Target: DUF4168 domain-containing protein, from Rufibacter: MIISLKNMGKSTFIAFFLFFSLWCSTGFAQKATPSERMADRLTQEMGAALNLPEGTLIQVKKYNRERLSKLMALSTQAHQLRPRDLELRVDEVEQHYNQRMFSLLNAQQYIQYKRFRENRVEFTRPSQALASAMGRLN
Starting binder: MSLSELLYQLQIQESYLMAKKRRLLRRRRALNGDDDEEEEDEEDEEDEEEYEEEEEEDEDESEEEIEEKIRFVRAQLRIVRALISMAKDAL

A model of the two together, with the target as the first chain:
């Protein structure tokens, strides 16, 4: 009766994704959803790291919420899409977000934004973090 | 659900997807005439359970089909890793 990890097949994988998506993307009838809290906290970290003024932070908050909402929606749809379609849609979300950030930030802020993203997204893998710590990738 | 619980679930999903990607890369190498090597992408220090159904090897699987499956897993990983990164920042 222990099926949680022993026989994770395609249908178990889909059920796991649906459970995850339901928890992440649907609101709780409360005003702030978990995804909105994540996006807002990311905005605060970005504002501190890039020294952004309040007017810029308002727009970054909007863009972060949009990006997160779209990524979560794609996560719920992933198993229903062809691989090329999923890849294209992820690319579209990321490109749209980067374009908005490029238009919003000045050149210095944009360079810091790219560094901020590389340190958070690209190095979340254990092997990548270990390689960076050993100085191999740099 | 708390952010910590969300992060935990995301990390489980990332682990699953990474294992899948590694198997696909191994199959692609085998199709290219290199079937005796298996010391790549060794970030998988946890394969303690055998995925009986996770190894869906197609008898008619071409390199093109494997490439599409790799593309799919990579796209899923991009999503999951972005979510993990945001969840870690929010903690």
């Amino acid at each position: 009766m222990i099926i949680s990890l022993k026989n994770m097949g395609k249908s178990t994988f889909i059920a796991f994704f649906l459970f995850f998506s339901l928890w992440c993307s649907t609101g709780f009838a409360q005003k702030a959803t978990p995804s909105e809290r994540m996006a807002d906290r990311l905005t605060q970290e970005m504002g501190a790291a890039l020294n952004l003024p309040e007017g810029t932070l308002i727009q970054v908050k909007k863009y972060n919420r949009e990006r997160l909402s779209k990524l979560m929606a794609l996560s719920t749809q992933a198993h229903q899409l062809r691989p090329r379609d999923l890849e294209l849609r992820v690319d579209e979300v990321e490109q749209h977000y980067n374009q908005r950030m490029f238009s919003l930030l000045n050149a210095q802020q944009y360079i810091q934004y790219k560094r901020f993203r590389e340190n958070r997204v690209e190095f979340t893998r254990p092997s990548q973090a270990l390689a960076s710590a050993m100085g191999r990738l740099n | 659900m708390s952010l910590s619980e969300l992060l935990y679930q995301l990390q489980i999903q990332e682990s699953y997807l990474m294992a899948k990607k590694r198997r696909l890369l191994r199959r692609r190498r085998a199709l290219n005439g290199d079937d005796d090597e298996e010391e790549e992408d060794e970030e998988d220090e946890e394969d303690e359970e055998e995925y009986e159904e996770e190894e869906e090897e197609d008898e008619d699987e071409s390199e093109e089909e494997i490439e599409e499956k790799i593309r799919f897993v990579r796209a899923q990983l991009r999503i999951v890793r972005a979510l993990i990164s945001m969840a870690k920042d929010a903690l």
Every structure and every verdict on binding here comes from computation, not from an experiment.

Can Arg78Lys be regarded as beneficial for engagement of the target? The binder's Arg78, on its third helix, touches the target's Val90 and forms a salt bridge with the target's Asp91. The substitution keeps the positive charge but changes the group that carries it.

Prediction: No, it is strongly detrimental. The model no longer settles on a way to dock the binder, so there are no new contacts to read. Since the charge is unchanged, arginine's larger, flatter head group probably matters here. The starting design remains the incumbent.

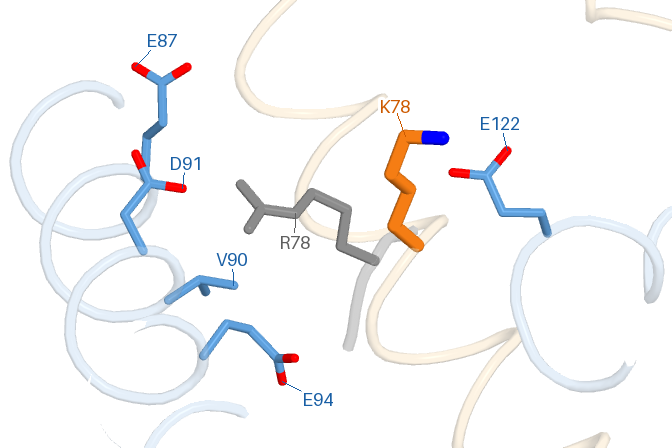
Arg78Lys, with the old side chain in gray, the new one in orange, and the target's Val90 and Asp91 among the residues in blue. Here and below, any dashes link polar atoms that lie close in one sampled model; the description keeps to bonds found in a majority of the models.

Is complex formation with the target favoured or disfavoured by Glu52Ala, Phe72Tyr and Arg81Gln together? Binder Glu52 has no lasting contact with the target. Phe72 sits against the target's Ala78, Pro83 and Leu86, while Arg81 only grazes Thr124 and Arg125.

Prediction: Strongly disfavoured. Again no dependable docking emerges. With three substitutions at once, the blame cannot be assigned, and the missing contacts offer no explanation. The incumbent stays.

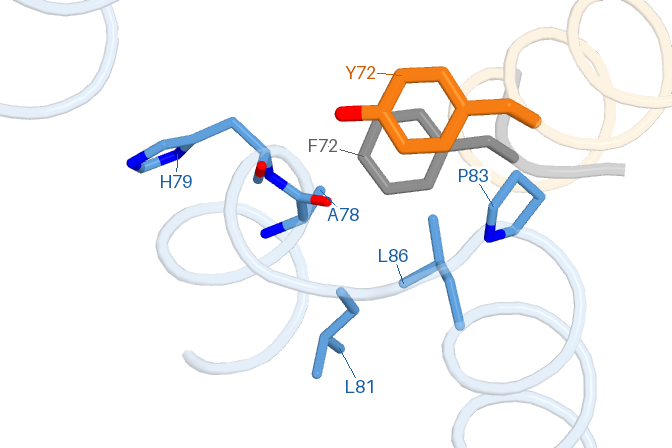
Phe72Tyr beside the target's Ala78, Pro83 and Leu86.

Judge the Leu83Lys variant: does binding to the target drop? Leu83, on the binder's third helix, nestles against the target's Phe20 and Met72, both hydrophobic.

Prediction: Yes, it drops sharply, and the model finds no reliable arrangement of the two chains. The likely reason is that a charged lysine is poorly suited to greasy surroundings that welcome leucine. The incumbent is unchanged.

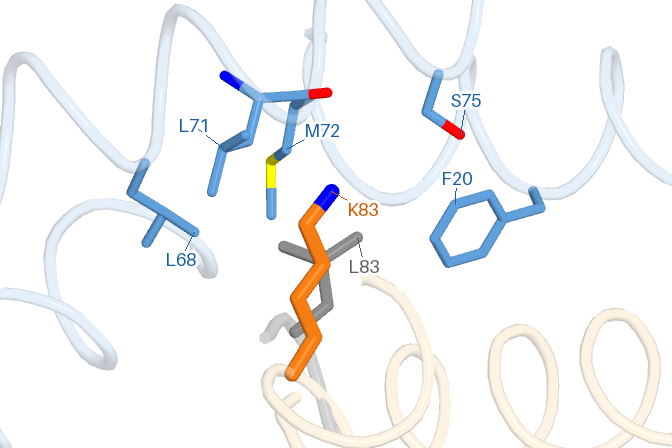
Leu83Lys near the target's Phe20, Leu71 and Met72.

Can Leu6Met and Glu68Asp be regarded as beneficial for engagement of the target? Leu6, on the binder's first helix, touches the target's Phe20. Glu68, at the start of the third helix, just brushes the target's Pro83.

Prediction: Yes, the pair is beneficial. Met6 now reaches Phe20, Trp23 and Met38 on the target, and Asp68 rests against Pro83. Binder Met86 also gains the target's Leu42. Methionine's long, flexible, hydrophobic chain may help, though nothing separates the two substitutions. Both carry forward into the new incumbent.

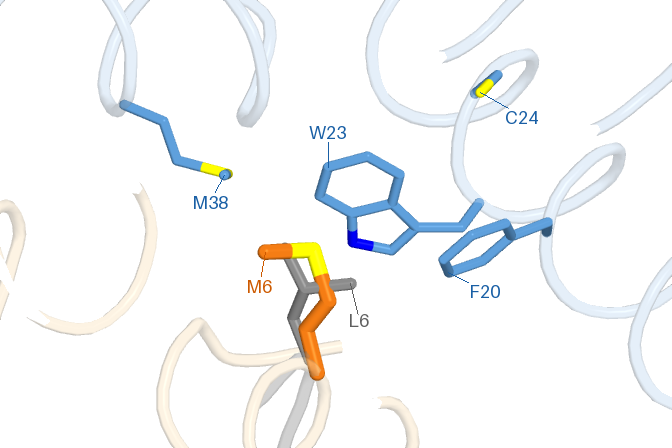
Leu6Met near the target's Phe20, Trp23 and Met38.

Is complex formation with the target favoured or disfavoured by Glu57Tyr, Phe72Ile and Ala90Glu? Glu57 has no lasting contact. Phe72 still lies against the target's Ala78, Pro83 and Leu86, and Ala90, near the binder's end, meets the target's Met38 and Arg41.

Prediction: Strongly disfavoured. No trustworthy docking survives, so the contacts cannot say which of the three is at fault. The incumbent stays.

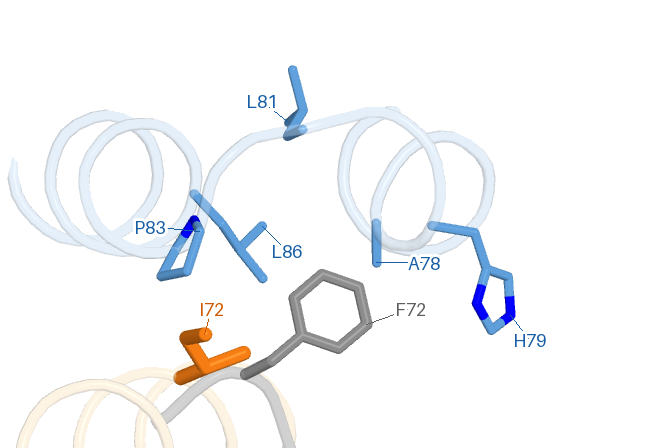
Phe72Ile beside the target's Ala78, Pro83 and Leu86.

Judge the Glu52Arg, Ile79Val and Ala87Ile variant: does binding to the target drop? Glu52 grazes the target's Leu5. Ile79 fits against Leu71, Leu74 and Val90 of the target, and Ala87 touches its Met38.

Prediction: Yes, it drops sharply, with no settled pose. Valine is smaller than isoleucine and may fill the space at position 79 less well, but the other two substitutions could equally be responsible. The incumbent is unchanged.

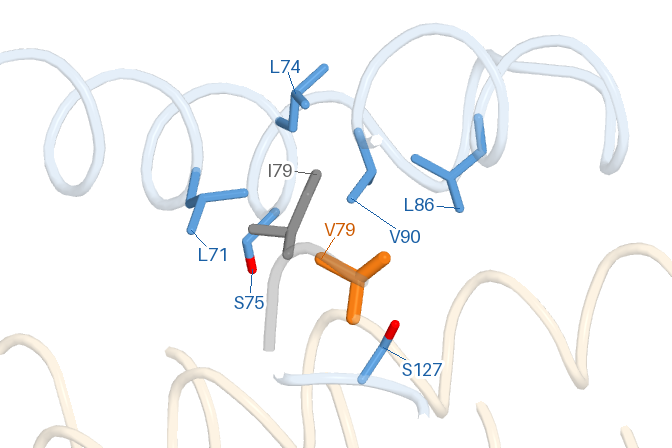
Ile79Val near the target's Leu71, Leu74 and Val90.

Can Glu53Pro and Arg81Lys be regarded as beneficial for engagement of the target? Glu53, on the binder's second helix, touches nothing on the target for long. Arg81 lies against the target's Arg125 despite their matching charges.

Prediction: No, the pair is strongly detrimental. Pro53 still makes no lasting contact, and Lys81 merely skims the target's Glu122. Elsewhere, binder Met6 exchanges the target's Trp23 for Pro34, and Leu83 loses Phe20. Proline tends to disrupt helices, which may be the trouble, but the pair is not separated. The incumbent stays.

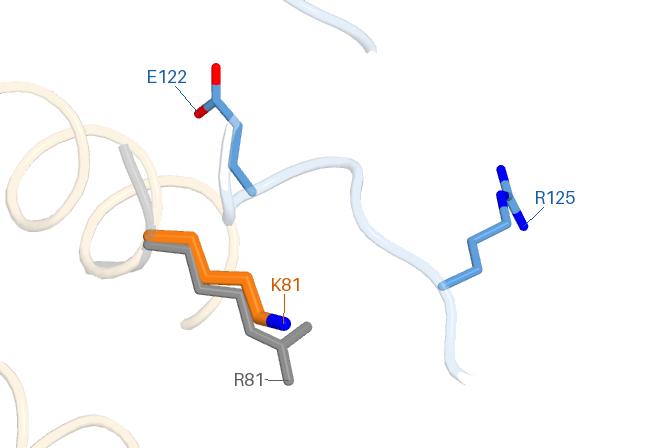
Arg81Lys near the target's Glu122 and Arg125.

Is complex formation with the target favoured or disfavoured by Met86Phe? Met86, on the binder's third helix, touches the target's Met38, Leu42 and Leu68.

Prediction: Strongly favoured. Phe86 keeps those three neighbours and adds the target's Ala39 and Arg67. There are small trades elsewhere: binder Gln9 gains Phe16 and Arg81 gains Glu122, while Met1 loses Trp23 and Ile79 loses Leu71. The broad aromatic ring probably covers more of this largely hydrophobic patch. This substitution stands alone, so the credit is its own, and it joins the incumbent.

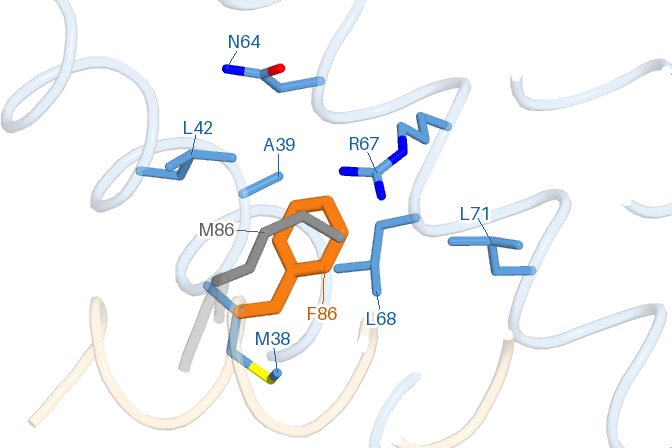
Met86Phe among the target's Met38, Ala39, Leu42, Arg67 and Leu68.

Judge the Asp60Gly, Arg71Ile and Phe72His variant: does binding to the target drop? Asp60 is in a binder loop, away from any steady contact. Arg71 touches the target's Pro83, Arg84 and Glu87, with a salt bridge to Glu87 but a like charge close to Arg84. Phe72 keeps its place against Ala78, Pro83 and Leu86.

Prediction: No, it climbs. Gly60 remains without contacts. Ile71 keeps all three neighbours without the salt bridge, and the side chain of His72 hydrogen-bonds to the target's backbone at Ala78 and Leu81 while still touching Pro83 and Leu86. Binder Asp89 loses its contact with Leu42. Those new hydrogen bonds may help, but the three substitutions are not told apart. All three carry forward.

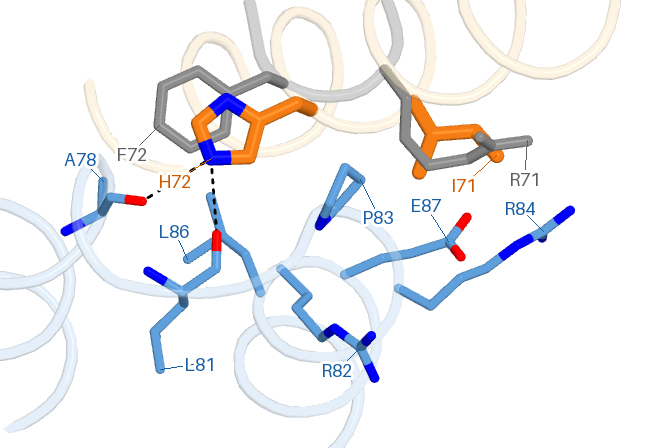
Arg71Ile and Phe72His around the target's Ala78, Leu81, Pro83 and Glu87.

Can Asp89Ser be regarded as beneficial for engagement of the target? Asp89, near the binder's end, forms a salt bridge with the target's Arg120 but sits close to Glu45, another negative charge.

Prediction: No, it is inconsequential. Ser89 touches the target's Arg41 and Leu42 and hydrogen-bonds to Glu45 and Arg120. Binder Ser85 also gains hydrogen bonds to Arg120. Losing the salt bridge is probably offset by relief from the like charge and by the new polar contacts. The incumbent keeps Asp89.

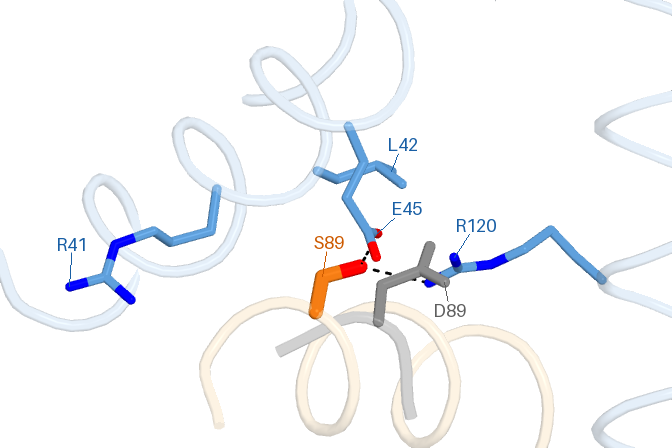
Asp89Ser near the target's Arg41, Leu42, Glu45 and Arg120.

Is complex formation with the target favoured or disfavoured by Asp68Glu and Leu83Val? Asp68 rests against the target's Pro83. Leu83 now makes only light contact with Met38, Leu68, Leu71, Met72 and Ser75.

Prediction: Disfavoured. Glu68 gains a salt bridge with the target's Arg84, and Val83 keeps its light contacts except Ser75. The pose shifts, however, and His72 loses its hydrogen bond to the backbone of Leu81. Smaller valine may fill its site less well, but the pair is not separated. The incumbent stays.

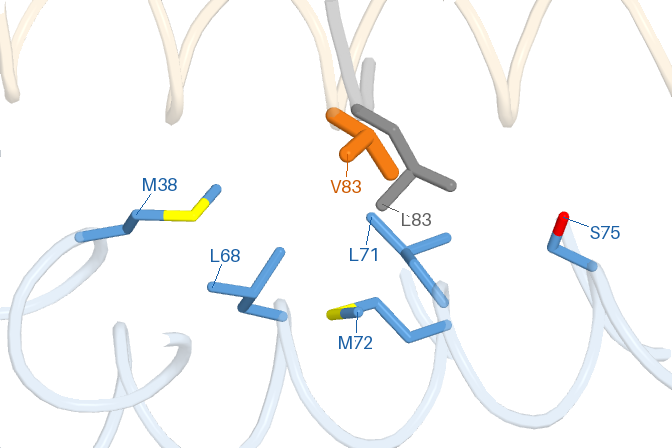
Leu83Val near the target's Met38, Leu68, Leu71 and Met72.

Judge the Glu56Gly, Ile71Leu and Asp89Ile variant: does binding to the target drop? Glu56 has no steady contact. Ile71 touches the target's Pro83, Arg84 and Glu87, and Asp89 has its salt bridge with Arg120.

Prediction: Yes, it drops sharply. Gly56 still touches nothing steadily, and Leu71 only skims Pro83 and Glu87. Ile89 meets Arg41 and Glu122, with a hydrogen bond from its backbone to Arg41, but the salt bridge is gone. The pose shifts, and Phe86 loses Ala39 and Arg67. A greasy side chain probably suits the charged surroundings of position 89 poorly, though three substitutions share the result. The incumbent is unchanged.

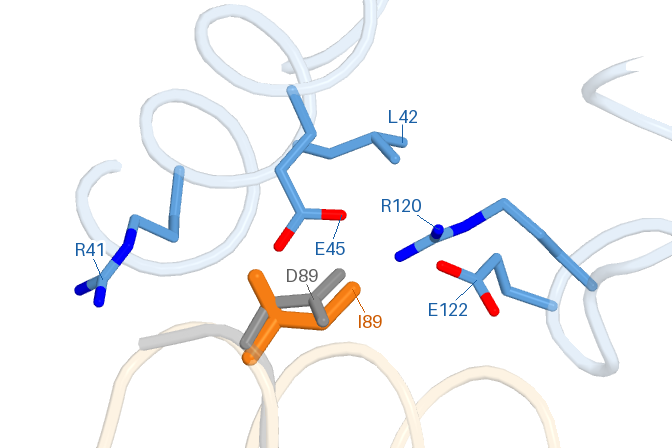
Asp89Ile near the target's Arg41, Glu45, Arg120 and Glu122.

Can Glu14Gln, Ile84Ser and Lys88Ser be regarded as beneficial for engagement of the target? None of the three original residues holds a steady contact with it.

Prediction: No, they are strongly detrimental. The new residues touch nothing steadily either, yet the pose shifts: Met6 loses the target's Met38, and Phe86 loses Ala39 and Arg67. Leu83 gains Met38 and Leu68, and Gln76 gains Ala78. The contacts show what changes, but not why. The incumbent stays.

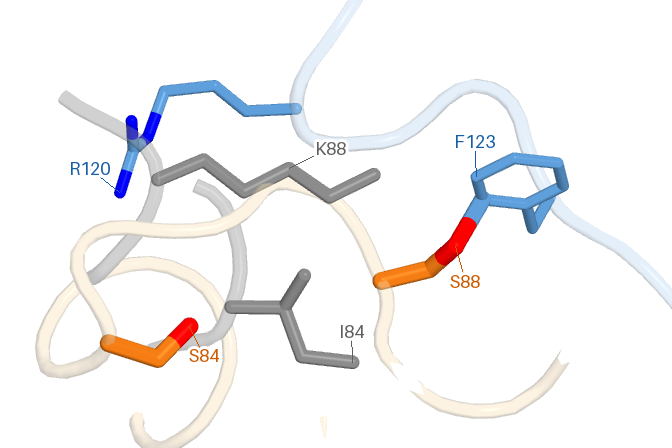
Ile84Ser and Lys88Ser, with the target's Arg120 and Phe123.

Is complex formation with the target favoured or disfavoured by Arg29Met, Asp68Glu and Leu83Ser? Arg29 has no steady contact, Asp68 rests against Pro83, and Leu83 lightly touches a mostly hydrophobic group that includes the target's Leu68, Leu71 and Met72.

Prediction: Strongly disfavoured, with no convincing docked arrangement. Small, polar serine is probably a poor replacement for leucine in that setting, but the bundle leaves this unproven. The incumbent stays.

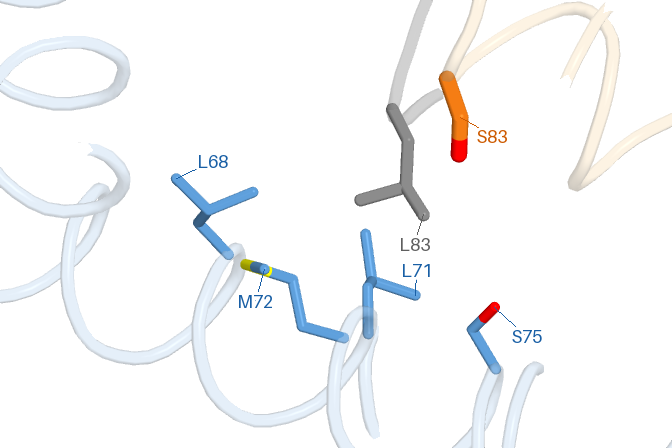
Leu83Ser near the target's Leu68, Leu71, Met72 and Ser75.

Judge the Gln76Ser, Ile84Thr and Ser85Gln variant: does binding to the target drop? Gln76 grazes the target's Ala78, His79 and Leu86, Ile84 touches nothing steadily, and Ser85 brushes Arg120.

Prediction: No, it holds steady. Ser76 still grazes Ala78 and Leu86, Thr84 stays free of contacts, and Gln85 makes firmer contact with Arg120. That longer side chain brings no visible overall gain. The incumbent is retained.

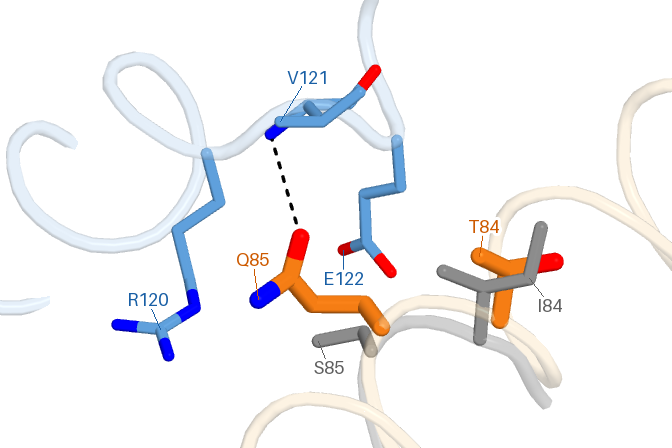
Ile84Thr and Ser85Gln near the target's Arg120, Val121 and Glu122.

Can Met6Ile, His72Arg and Phe86Met be regarded as beneficial for engagement of the target? Met6 touches the target's Met38. His72 hydrogen-bonds to the backbone of Ala78 and Leu81 and touches Pro83 and Leu86. Phe86 covers Met38, Ala39, Leu42, Arg67 and Leu68.

Prediction: No, they are strongly detrimental. Ile6 turns to Phe20 and Trp23. Arg72 keeps both hydrogen bonds and touches His79 and Pro83, but Met86 retains only Leu68, and the pose shifts. Losing the aromatic ring at position 86 probably contributes, since gaining it alone helps earlier; the other shares are unknown. The incumbent stays.

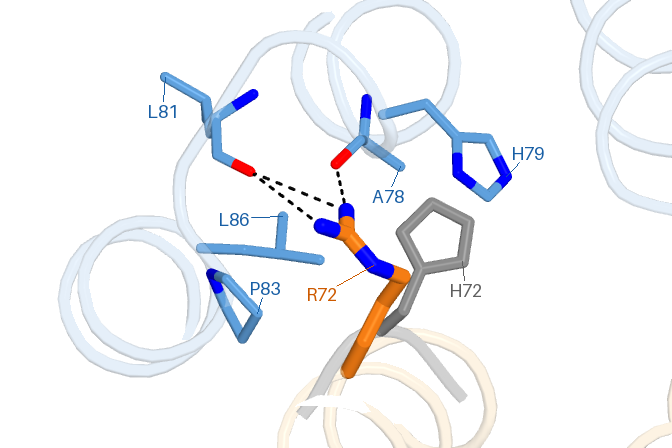
His72Arg near the target's Ala78, His79, Leu81 and Pro83.

Is complex formation with the target favoured or disfavoured by Ile71Leu on its own? Ile71 touches the target's Pro83, Arg84 and Glu87.

Prediction: Disfavoured. Leu71 touches the same three residues, and Ser85 even gains a hydrogen bond to Arg120, so the contacts do not explain the loss. The two side chains match in size and polarity, which leaves their different branching as a possible cause. The incumbent stands.

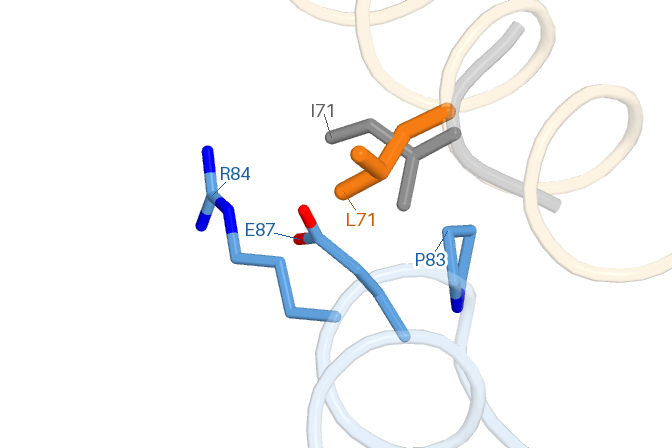
Ile71Leu beside the target's Pro83, Arg84 and Glu87.

The overall best is therefore the incumbent carrying Leu6Met, Asp60Gly, Glu68Asp, Arg71Ile, Phe72His and Met86Phe, predicted to be far better than the starting design.
Final binder: MSLSEMLYQLQIQESYLMAKKRRLLRRRRALNGDDDEEEEDEEDEEDEEEYEEEEEEDEGESEEEIEDKIIHVRAQLRIVRALISFAKDAL

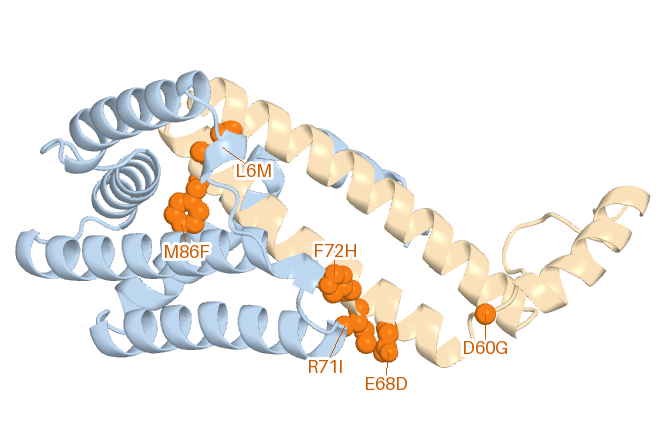
The whole final complex, with the target in pale blue, the binder in pale orange, and side chains that differ from the start as orange spheres.

So what does this target want from a binder? The predictions favor a third helix that carries most of the interface. At position 86 they favor a broad aromatic side chain, phenylalanine, over the target's Met38, Leu42 and Leu68; this is the clearest lesson. At position 78 they favor arginine, facing Val90 and Asp91, and even lysine is a poor substitute. Position 83 should stay hydrophobic: lysine fails alone, while valine and serine appear only in losing bundles.

At position 71, isoleucine is preferred to leucine beside Pro83, Arg84 and Glu87. Histidine at position 72 belongs to the best design and can bond to the target's backbone, but its own share is untested, as are those of the tyrosine, isoleucine and arginine that lose in company. Position 89 accepts aspartate or serine near Glu45 and Arg120; isoleucine there is doubtful. Isoleucine at 79 and small alanines at 75 and 90 complete the helix's contacts, and methionine at position 6 adds a hydrophobic contact from the first helix.

What should be avoided? Chiefly, a charge at position 83 and the loss of the ring at 86. Proline within the second helix is also suspect, though not tested alone. And residues without contacts are not automatically free to change: one set of such substitutions is predicted to be very costly.